# Shaping a nanobody against Paenibacillus thioredoxin

Our target is thioredoxin from Paenibacillus: MPIVELTDATFEEHIRKHPIVLVEFWAPWCKPCTAMTPVMEQLAAEAGGRASIAACNADVNFVAAVRYQLQGIPSLMVFKEGREFARKVGTQPLSVLLGMIESAHEADF

Our starting binder is this nanobody, numbered sequentially rather than by an antibody scheme: QLQLVESGGGLVQAGGSMRLSCAASRNIDYVGMGWHRQAPGKQRELVAKIRDDSTDYADSVKGRFTISRDNTKNTVYLQMNSLKVEDTAVYYCAAFDGREARAYWGQGTQVTVSS

The predicted pose of the binder on its target:
Amino acid sequence: MPIVELTDATFEEHIRKHPIVLVEFWAPWCKPCTAMTPVMEQLAAEAGGRASIAACNADVNFVAAVRYQLQGIPSLMVFKEGREFARKVGTQPLSVLLGMIESAHEADF
Amino acid sequence: QLQLVESGGGLVQAGGSMRLSCAASRNIDYVGMGWHRQAPGKQRELVAKIRDDSTDYADSVKGRFTISRDNTKNTVYLQMNSLKVEDTAVYYCAAFDGREARAYWGQGTQVTVSS
Repeated sequence: MPIVELTDATFEEHIRKHPIVLVEFWAPWCKPCTAMTPVMEQLAAEAGGRASIAACNADVNFVAAVRYQLQGIPSLMVFKEGREFARKVGTQPLSVLLGMIESAHEADF
Repeated sequence: QLQLVESGGGLVQAGGSMRLSCAASRNIDYVGMGWHRQAPGKQRELVAKIRDDSTDYADSVKGRFTISRDNTKNTVYLQMNSLKVEDTAVYYCAAFDGREARAYWGQGTQVTVSS
């Protein structure tokens, strides 16, 4: 499953439209963010049917970054039913991201 | 830390003009800046954003509002012309400092447009 690119124009519609969305906030100048590329590809392959896997370049889509009050990148956020369910700041291993998605499936929100 | 202080709000008649200012506590070179607004009972929405020379506007304000910045004063402006009653809202200044990867908000300033 391809990773969905989100922009300031598409962000809110996407999280409303899909029951569970995991978003990576990143930027081209962010060196730790490059370590997330293979992790996000693996996540999309393993969990793309259980959640929408997305990425948002916060440097150019900074409206989303301010709306969700980013306090660092990479930031990994899970949205459930259009609302932020969980976040982690900094690079994360695949197992953590899979766990965040599973927790969102299990929660009554 | 980046502090943002809005000013210039108040009461204005429909068809009138008003300019909002957002003073930043430090240098805003390379900082993405924007104005958002929240009308009673509504979600906060983007009004205008600026980074470097690039600007963008909500459809509802295009042609009437202009965002600008003066980096020597660390200040961002919103010039609002041809004001309508539906422009009534609390207007918030927001910033995203890309180097820190951090978002900041001001406290807001009320704009009330009377018919």

Every structure and outcome we discuss is computed from predicted models of the interface, not measured.

## Round 1: K49R

We make one change to the binder, K49R, and the predicted outcome for binding is a large decline. Lys49, in CDR2, forms a salt bridge with the target's Asp8 and rests against its Phe62. Arginine keeps the positive charge, yet the variant cannot be placed on the target with confidence. Its longer, broader side chain may fit poorly, so charge alone appears insufficient. The starting sequence remains our working design.

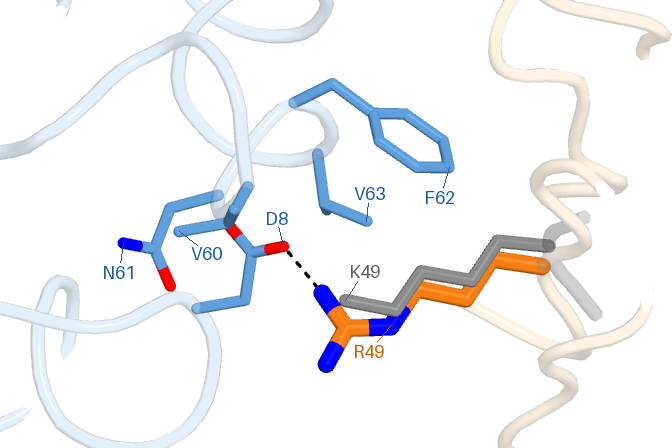
K49R, with the old side chain in gray, the new one in orange, and target residues including Asp8 and Phe62 in blue. Throughout, dashed lines are the polar contacts of just the one model drawn; some don't hold up in repeat predictions, and the text doesn't count them.

## Round 2: I50V

With I50V, predicted affinity is essentially unaltered. Ile50, also in CDR2, only grazes the target's Phe62, and valine, one carbon smaller, does the same. So marginal a contact probably leaves little to gain or lose by trimming, and we keep isoleucine.

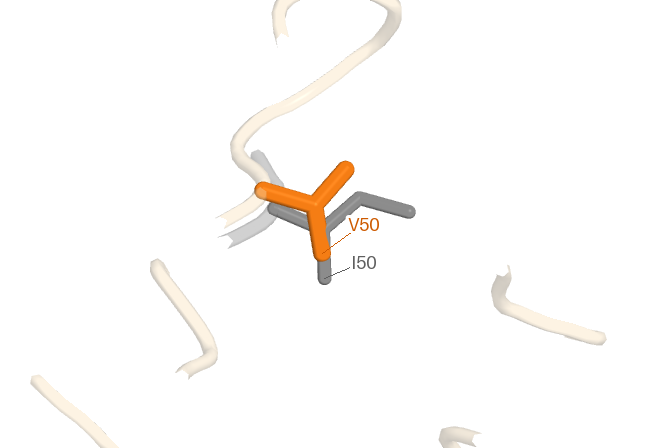
I50V, with no target residue near enough to be drawn.

## Round 3: A103L

Next comes A103L, a large computed step back from the working design. Ala103, in CDR3, nestles against the target's Val66 and Gln69 and shares a backbone hydrogen bond with its Leu70. With leucine, no reliable binding arrangement emerges. A bond between backbones holds two chains close together, so we can infer that there is little room for a bulky side chain.

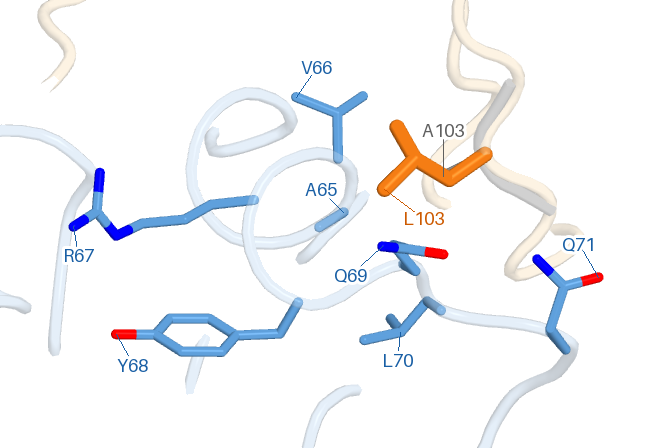
A103L laid onto the earlier design's pose, beside target residues including Val66, Gln69 and Leu70.

## Round 4: K49E

Relative to the working design, K49E is predicted to disfavor complex formation. The binder's Lys49 pairs with the target's Asp8, and glutamate would put a negative charge near another negative charge. Repulsion is a plausible contributor, but the variant's placement is uncertain, and arginine has already lost ground without any charge reversal. Lysine stays.

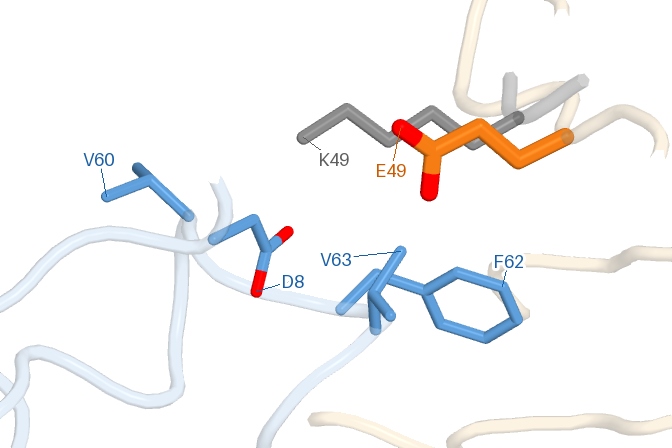
K49E near the target's Asp8, Val60, Phe62 and Val63.

## Round 5: A101R

We now try A101R, and predicted binding declines sharply. Ala101, in CDR3, lies against Gly72 and Ile73 in a target loop, and its backbone is hydrogen-bonded to that of Gly72. The arginine variant yields no trustworthy model of the complex. A long, charged side chain may be hard to accommodate where the two loops run so close, and we keep alanine.

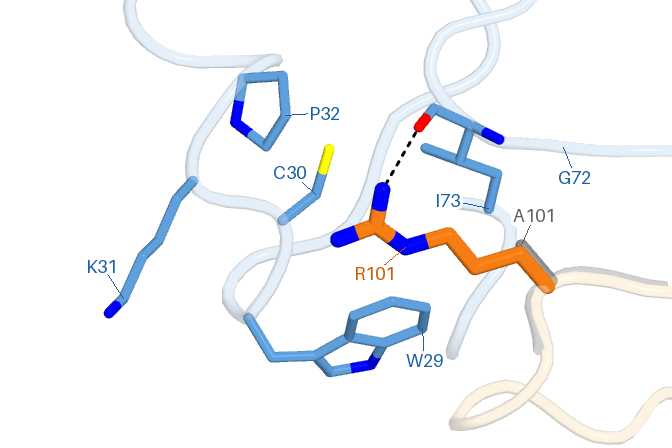
A101R among target residues including Trp29, Lys31, Gly72 and Ile73.

## Round 6: F96L

With F96L, modelled affinity is badly compromised. Phe96, in CDR3, fits against a nonpolar patch made by the target's Ala58, Phe62, Ala65 and Leu70. Leucine is hydrophobic too, but the binder no longer settles into a convincing position. The patch seems to need the reach and flat face of the ring, which a smaller, branched side chain cannot supply. Phenylalanine stays.

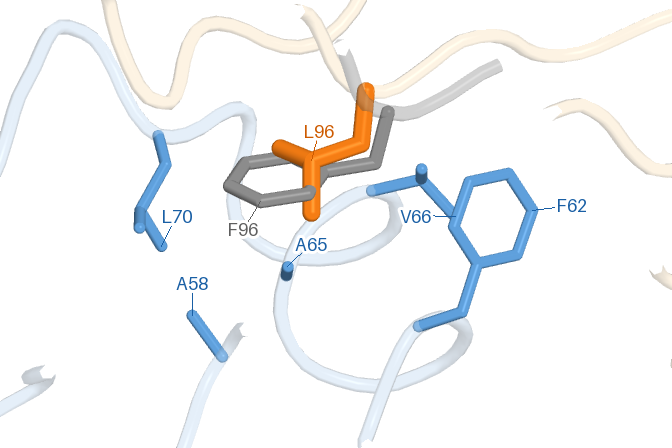
F96L with the target's Ala58, Phe62, Ala65, Val66 and Leu70.

## Round 7: M33F

Next is M33F, which is computed to be about level with the working design. Met33, in CDR1, has only a glancing contact with the target's Phe62, and phenylalanine engages it no further. Elsewhere, the binder's framework residue Trp105 picks up a contact with the target's Gln69, without evident benefit. We do not carry the change forward.

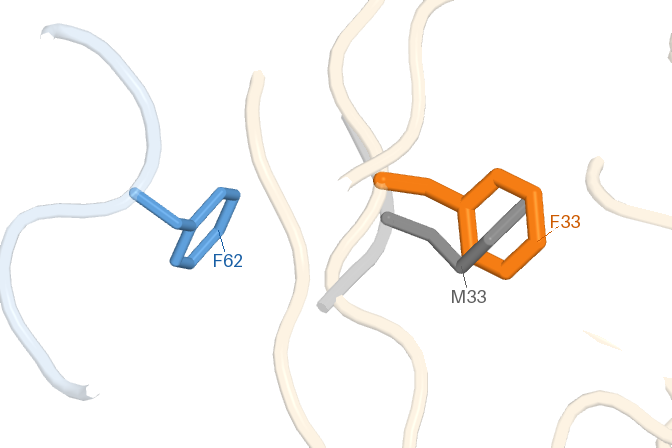
M33F beside the target's Phe62.

## Round 8: K49V

Compared with the working design, K49V is predicted to strongly disfavor the complex. Valine is short and uncharged, so it cannot replace lysine's salt bridge to the target's Asp8, and it may not reach the target's Phe62 either. That is an inference from chemistry, because the variant has no dependable docked structure to inspect. We retain lysine.

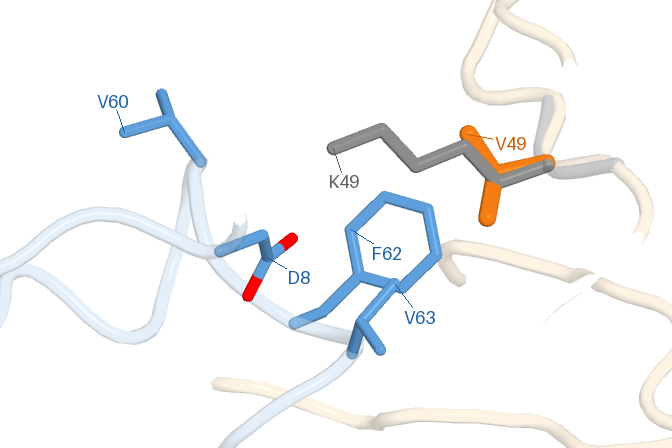
K49V laid onto the earlier design's pose, with the target's Asp8, Val60, Phe62 and Val63.

## Round 9: K49W

We change the same binder position with K49W, and the predicted outcome is a decline. Tryptophan could in principle stack on the target's Phe62, at the cost of the salt bridge to its Asp8, but no well-defined complex appears. Arginine, glutamate, valine and tryptophan all fall short here, which suggests that the site suits lysine's particular combination of slenderness, flexibility and charge. The working design is still our starting sequence.

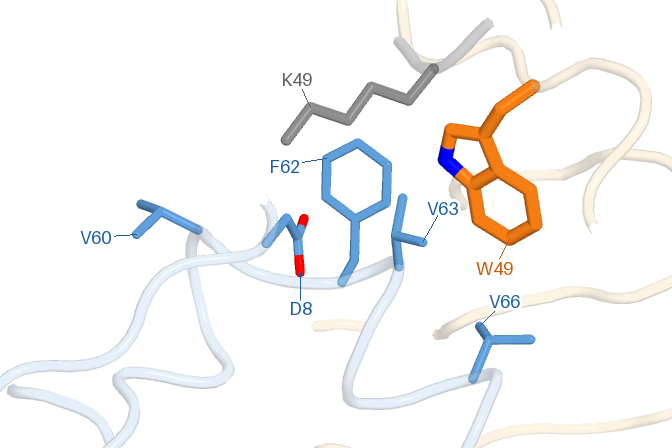
K49W near target residues including Asp8, Phe62 and Val66.

## Round 10: G32I

With G32I, predicted affinity is greatly improved. Gly32, in CDR1, has no side chain and hardly meets the target's Phe62, whereas isoleucine presses against that ring. The binder's framework residue Leu46 now contacts it as well. Better burial of this aromatic surface is the likely source of the gain.

Notice what is given up, though. The binder's Arg51 loses its contact with the target's Phe62, and the binder's Lys49 loses its salt bridge to the target's Asp8. That bridge is therefore dispensable in this design, and we should hesitate to blame the earlier declines at position 49 on it alone. G32I joins the working design.

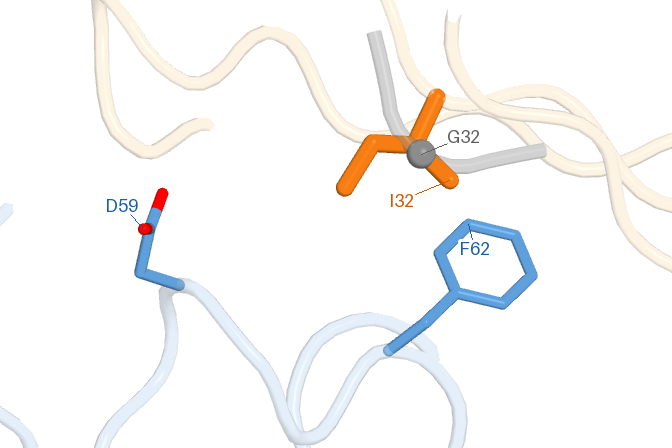
G32I with the target's Asp59 and Phe62.

## Round 11: R51Y

Next comes R51Y, a large predicted regression from our new working design. Arg51, in CDR2, holds the target's Asp59 through a salt bridge to its side chain and a hydrogen bond to its backbone. Tyrosine makes no consistent contact with the target. A neutral ring cannot reproduce that charge pairing, and losing this polar anchor probably explains the drop. Arginine stays.

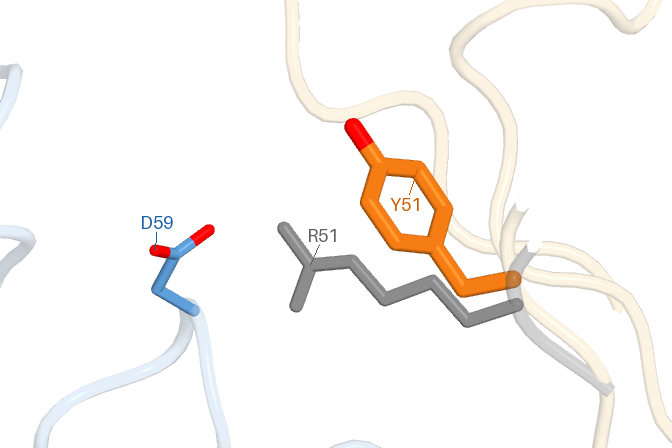
R51Y beside the target's Asp59.

## Round 12: A101N

Relative to the working design, A101N is expected to weigh heavily against complex formation. Alanine sits snugly on the target's Gly72 and Ile73, with a backbone bond to Gly72, while the asparagine variant cannot be positioned reliably. Asparagine is neutral and much smaller than arginine, so even modest added bulk or polarity may be too much here. We set it aside.

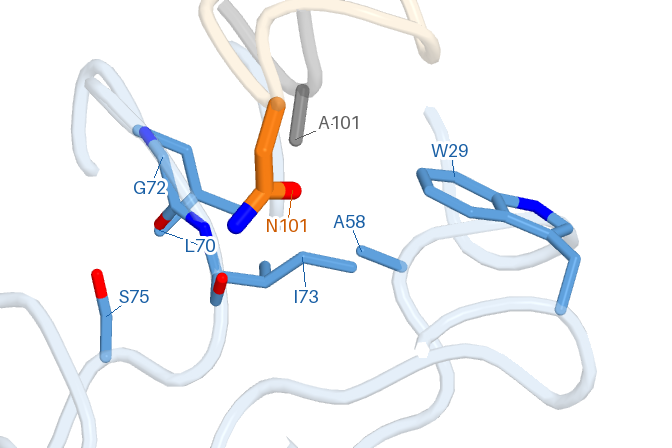
A101N laid onto the earlier design's pose, among target residues including Trp29, Gly72 and Ile73.

## Round 13: D53S

We make the change D53S, and predicted binding is about the same. Asp53 belongs to CDR2, but neither it nor the serine replacing it keeps any stable contact with the target. Being in a binding loop does not necessarily put a residue in the interface, and removing this charge seems to matter little. We keep aspartate.

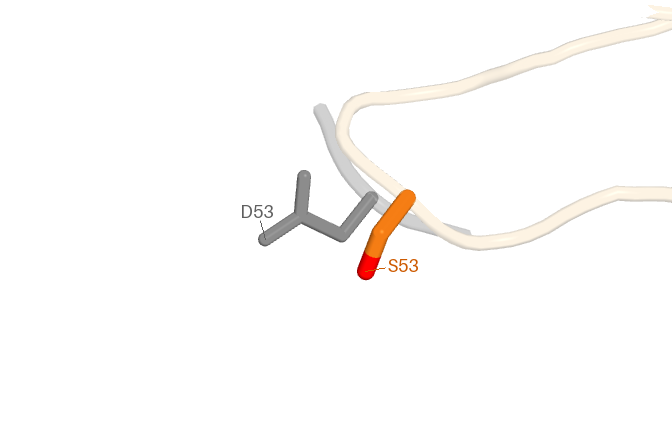
D53S, with no target residue close enough to show.

## Round 14: A101T

With A101T, computed affinity is severely compromised. Threonine preserves alanine's contacts with the target's Gly72 and Ile73, including the backbone bond to Gly72. It even adds a contact with the target's Trp29 and a hydrogen bond to the backbone of its Ile73. These contacts do not explain the decline. Crowding by the branched side chain is one possibility, and alanine stays.

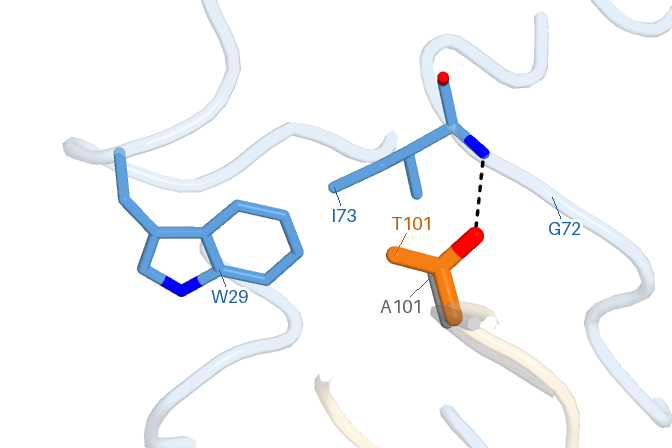
A101T with the target's Trp29, Gly72 and Ile73.

## Round 15: A101V

Next is A101V, which is predicted to fall far behind the working design. Valine also retains the contacts with the target's Gly72 and Ile73, keeps the backbone bond, and reaches the target's Trp29, so again the contacts show no obvious fault. But valine has roughly threonine's shape without its hydroxyl group. Their shared decline points toward size more than polarity, and we stay with alanine.

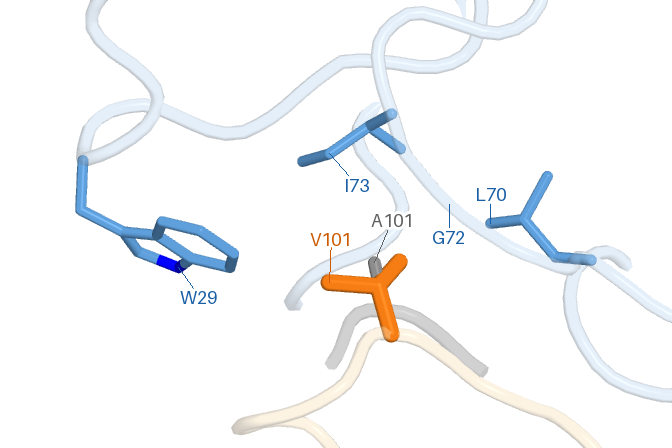
A101V with the target's Trp29, Leu70, Gly72 and Ile73.

## Round 16: G98L

Compared with the working design, G98L is predicted to strongly favor complex formation. Gly98, in CDR3, just brushes the target's Trp29, while leucine lays a hydrophobic side chain against it. Covering that large aromatic residue probably drives the gain, and replacing glycine may also steady the loop. Threonine and valine at binder position 101 reach the same tryptophan and fare poorly, so where a contact comes from appears to matter. G98L joins G32I in the working design.

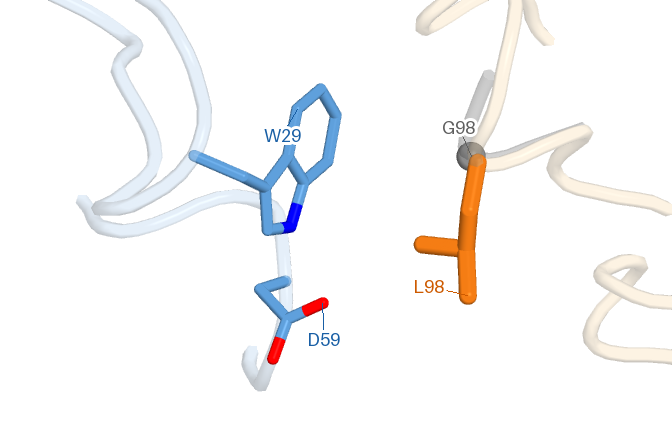
G98L with the target's Trp29 and Asp59.

## Round 17: A101N

We try A101N again, now with Leu98 in the binder, and predicted binding drops steeply. This time we have a complex to examine. Asparagine still touches the target's Gly72 and Ile73, but the backbone hydrogen bond to Gly72 is gone, as though the larger side chain nudges the loops apart. Threonine and valine keep that bond and still decline, so limited space remains the inference that fits every replacement. Alanine stays.

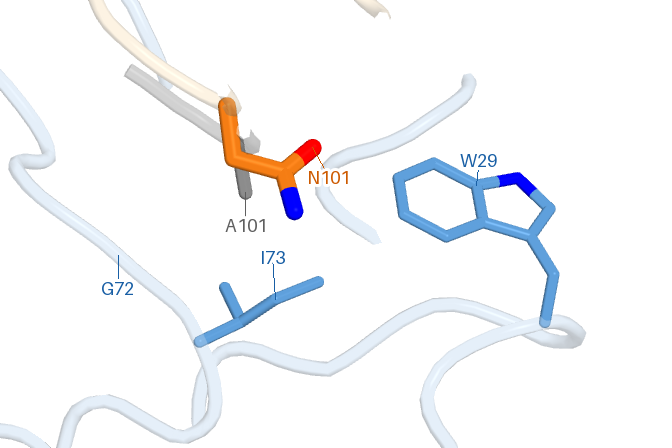
A101N beside the target's Trp29, Gly72 and Ile73.

## Round 18: L98V

With L98V, predicted affinity is reduced. Valine still contacts the target's Trp29, and the binder's Ala103 gains a backbone hydrogen bond to the target's Gln71, so no lost partner accounts for the result. Valine is shorter than leucine and branches closer to the backbone, and it may cover the tryptophan less fully. We keep leucine.

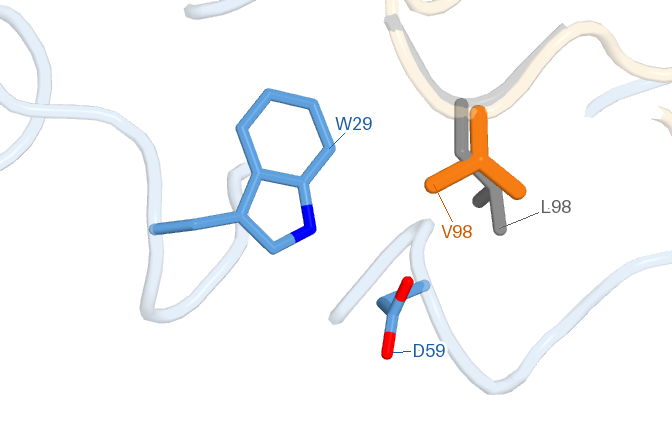
L98V with the target's Trp29 and Asp59.

## G32I and G98L together

Our best design overall carries G32I and G98L. It has a confidently modelled interface and is predicted to bind far better than the starting nanobody.

Here is its sequence: QLQLVESGGGLVQAGGSMRLSCAASRNIDYVIMGWHRQAPGKQRELVAKIRDDSTDYADSVKGRFTISRDNTKNTVYLQMNSLKVEDTAVYYCAAFDLREARAYWGQGTQVTVSS

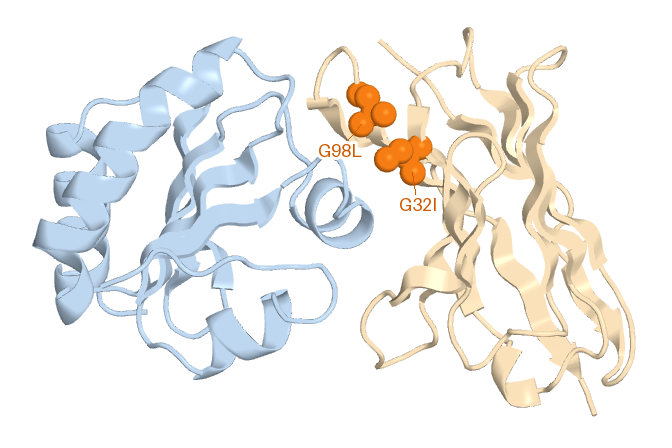
The whole final complex, with the target in pale blue, the binder in pale orange, and the side chains introduced by G32I and G98L as orange spheres.

So what does this thioredoxin want from a binder? The predictions favor hydrophobic cover for two of its aromatic residues. The target's Phe62 is met by the binder's Ile32, Leu46, Lys49 and Phe96, and the target's Trp29 by the binder's Leu98. Both gains come from replacing a glycine beside one of those rings with a sizeable aliphatic side chain. Leucine is preferred to valine at binder position 98, and phenylalanine to leucine at 96.

The predictions also favor small residues where the backbones pair, with the binder's Ala101 bonded to the target's Gly72 and the binder's Ala103 to the target's Leu70. In CDR2, they favor arginine at 51 to hold the target's Asp59, and lysine at 49, although its alternatives are tested only before Ile32 arrives. The binder's Ala94 and Trp105 rest on the target's Val66, and the binder's Arg102 bonds to the target's Gln71, but no round tests what else those positions would accept.

On these predictions, we should avoid enlarging the binder's Ala101 or Ala103, shrinking its Phe96 or Leu98, or giving up its Lys49 or Arg51. The changes tried at binder positions 33, 50 and 53 make little difference. The favored binder stays small where the backbones meet and adds nonpolar bulk where a target ring has room beside it.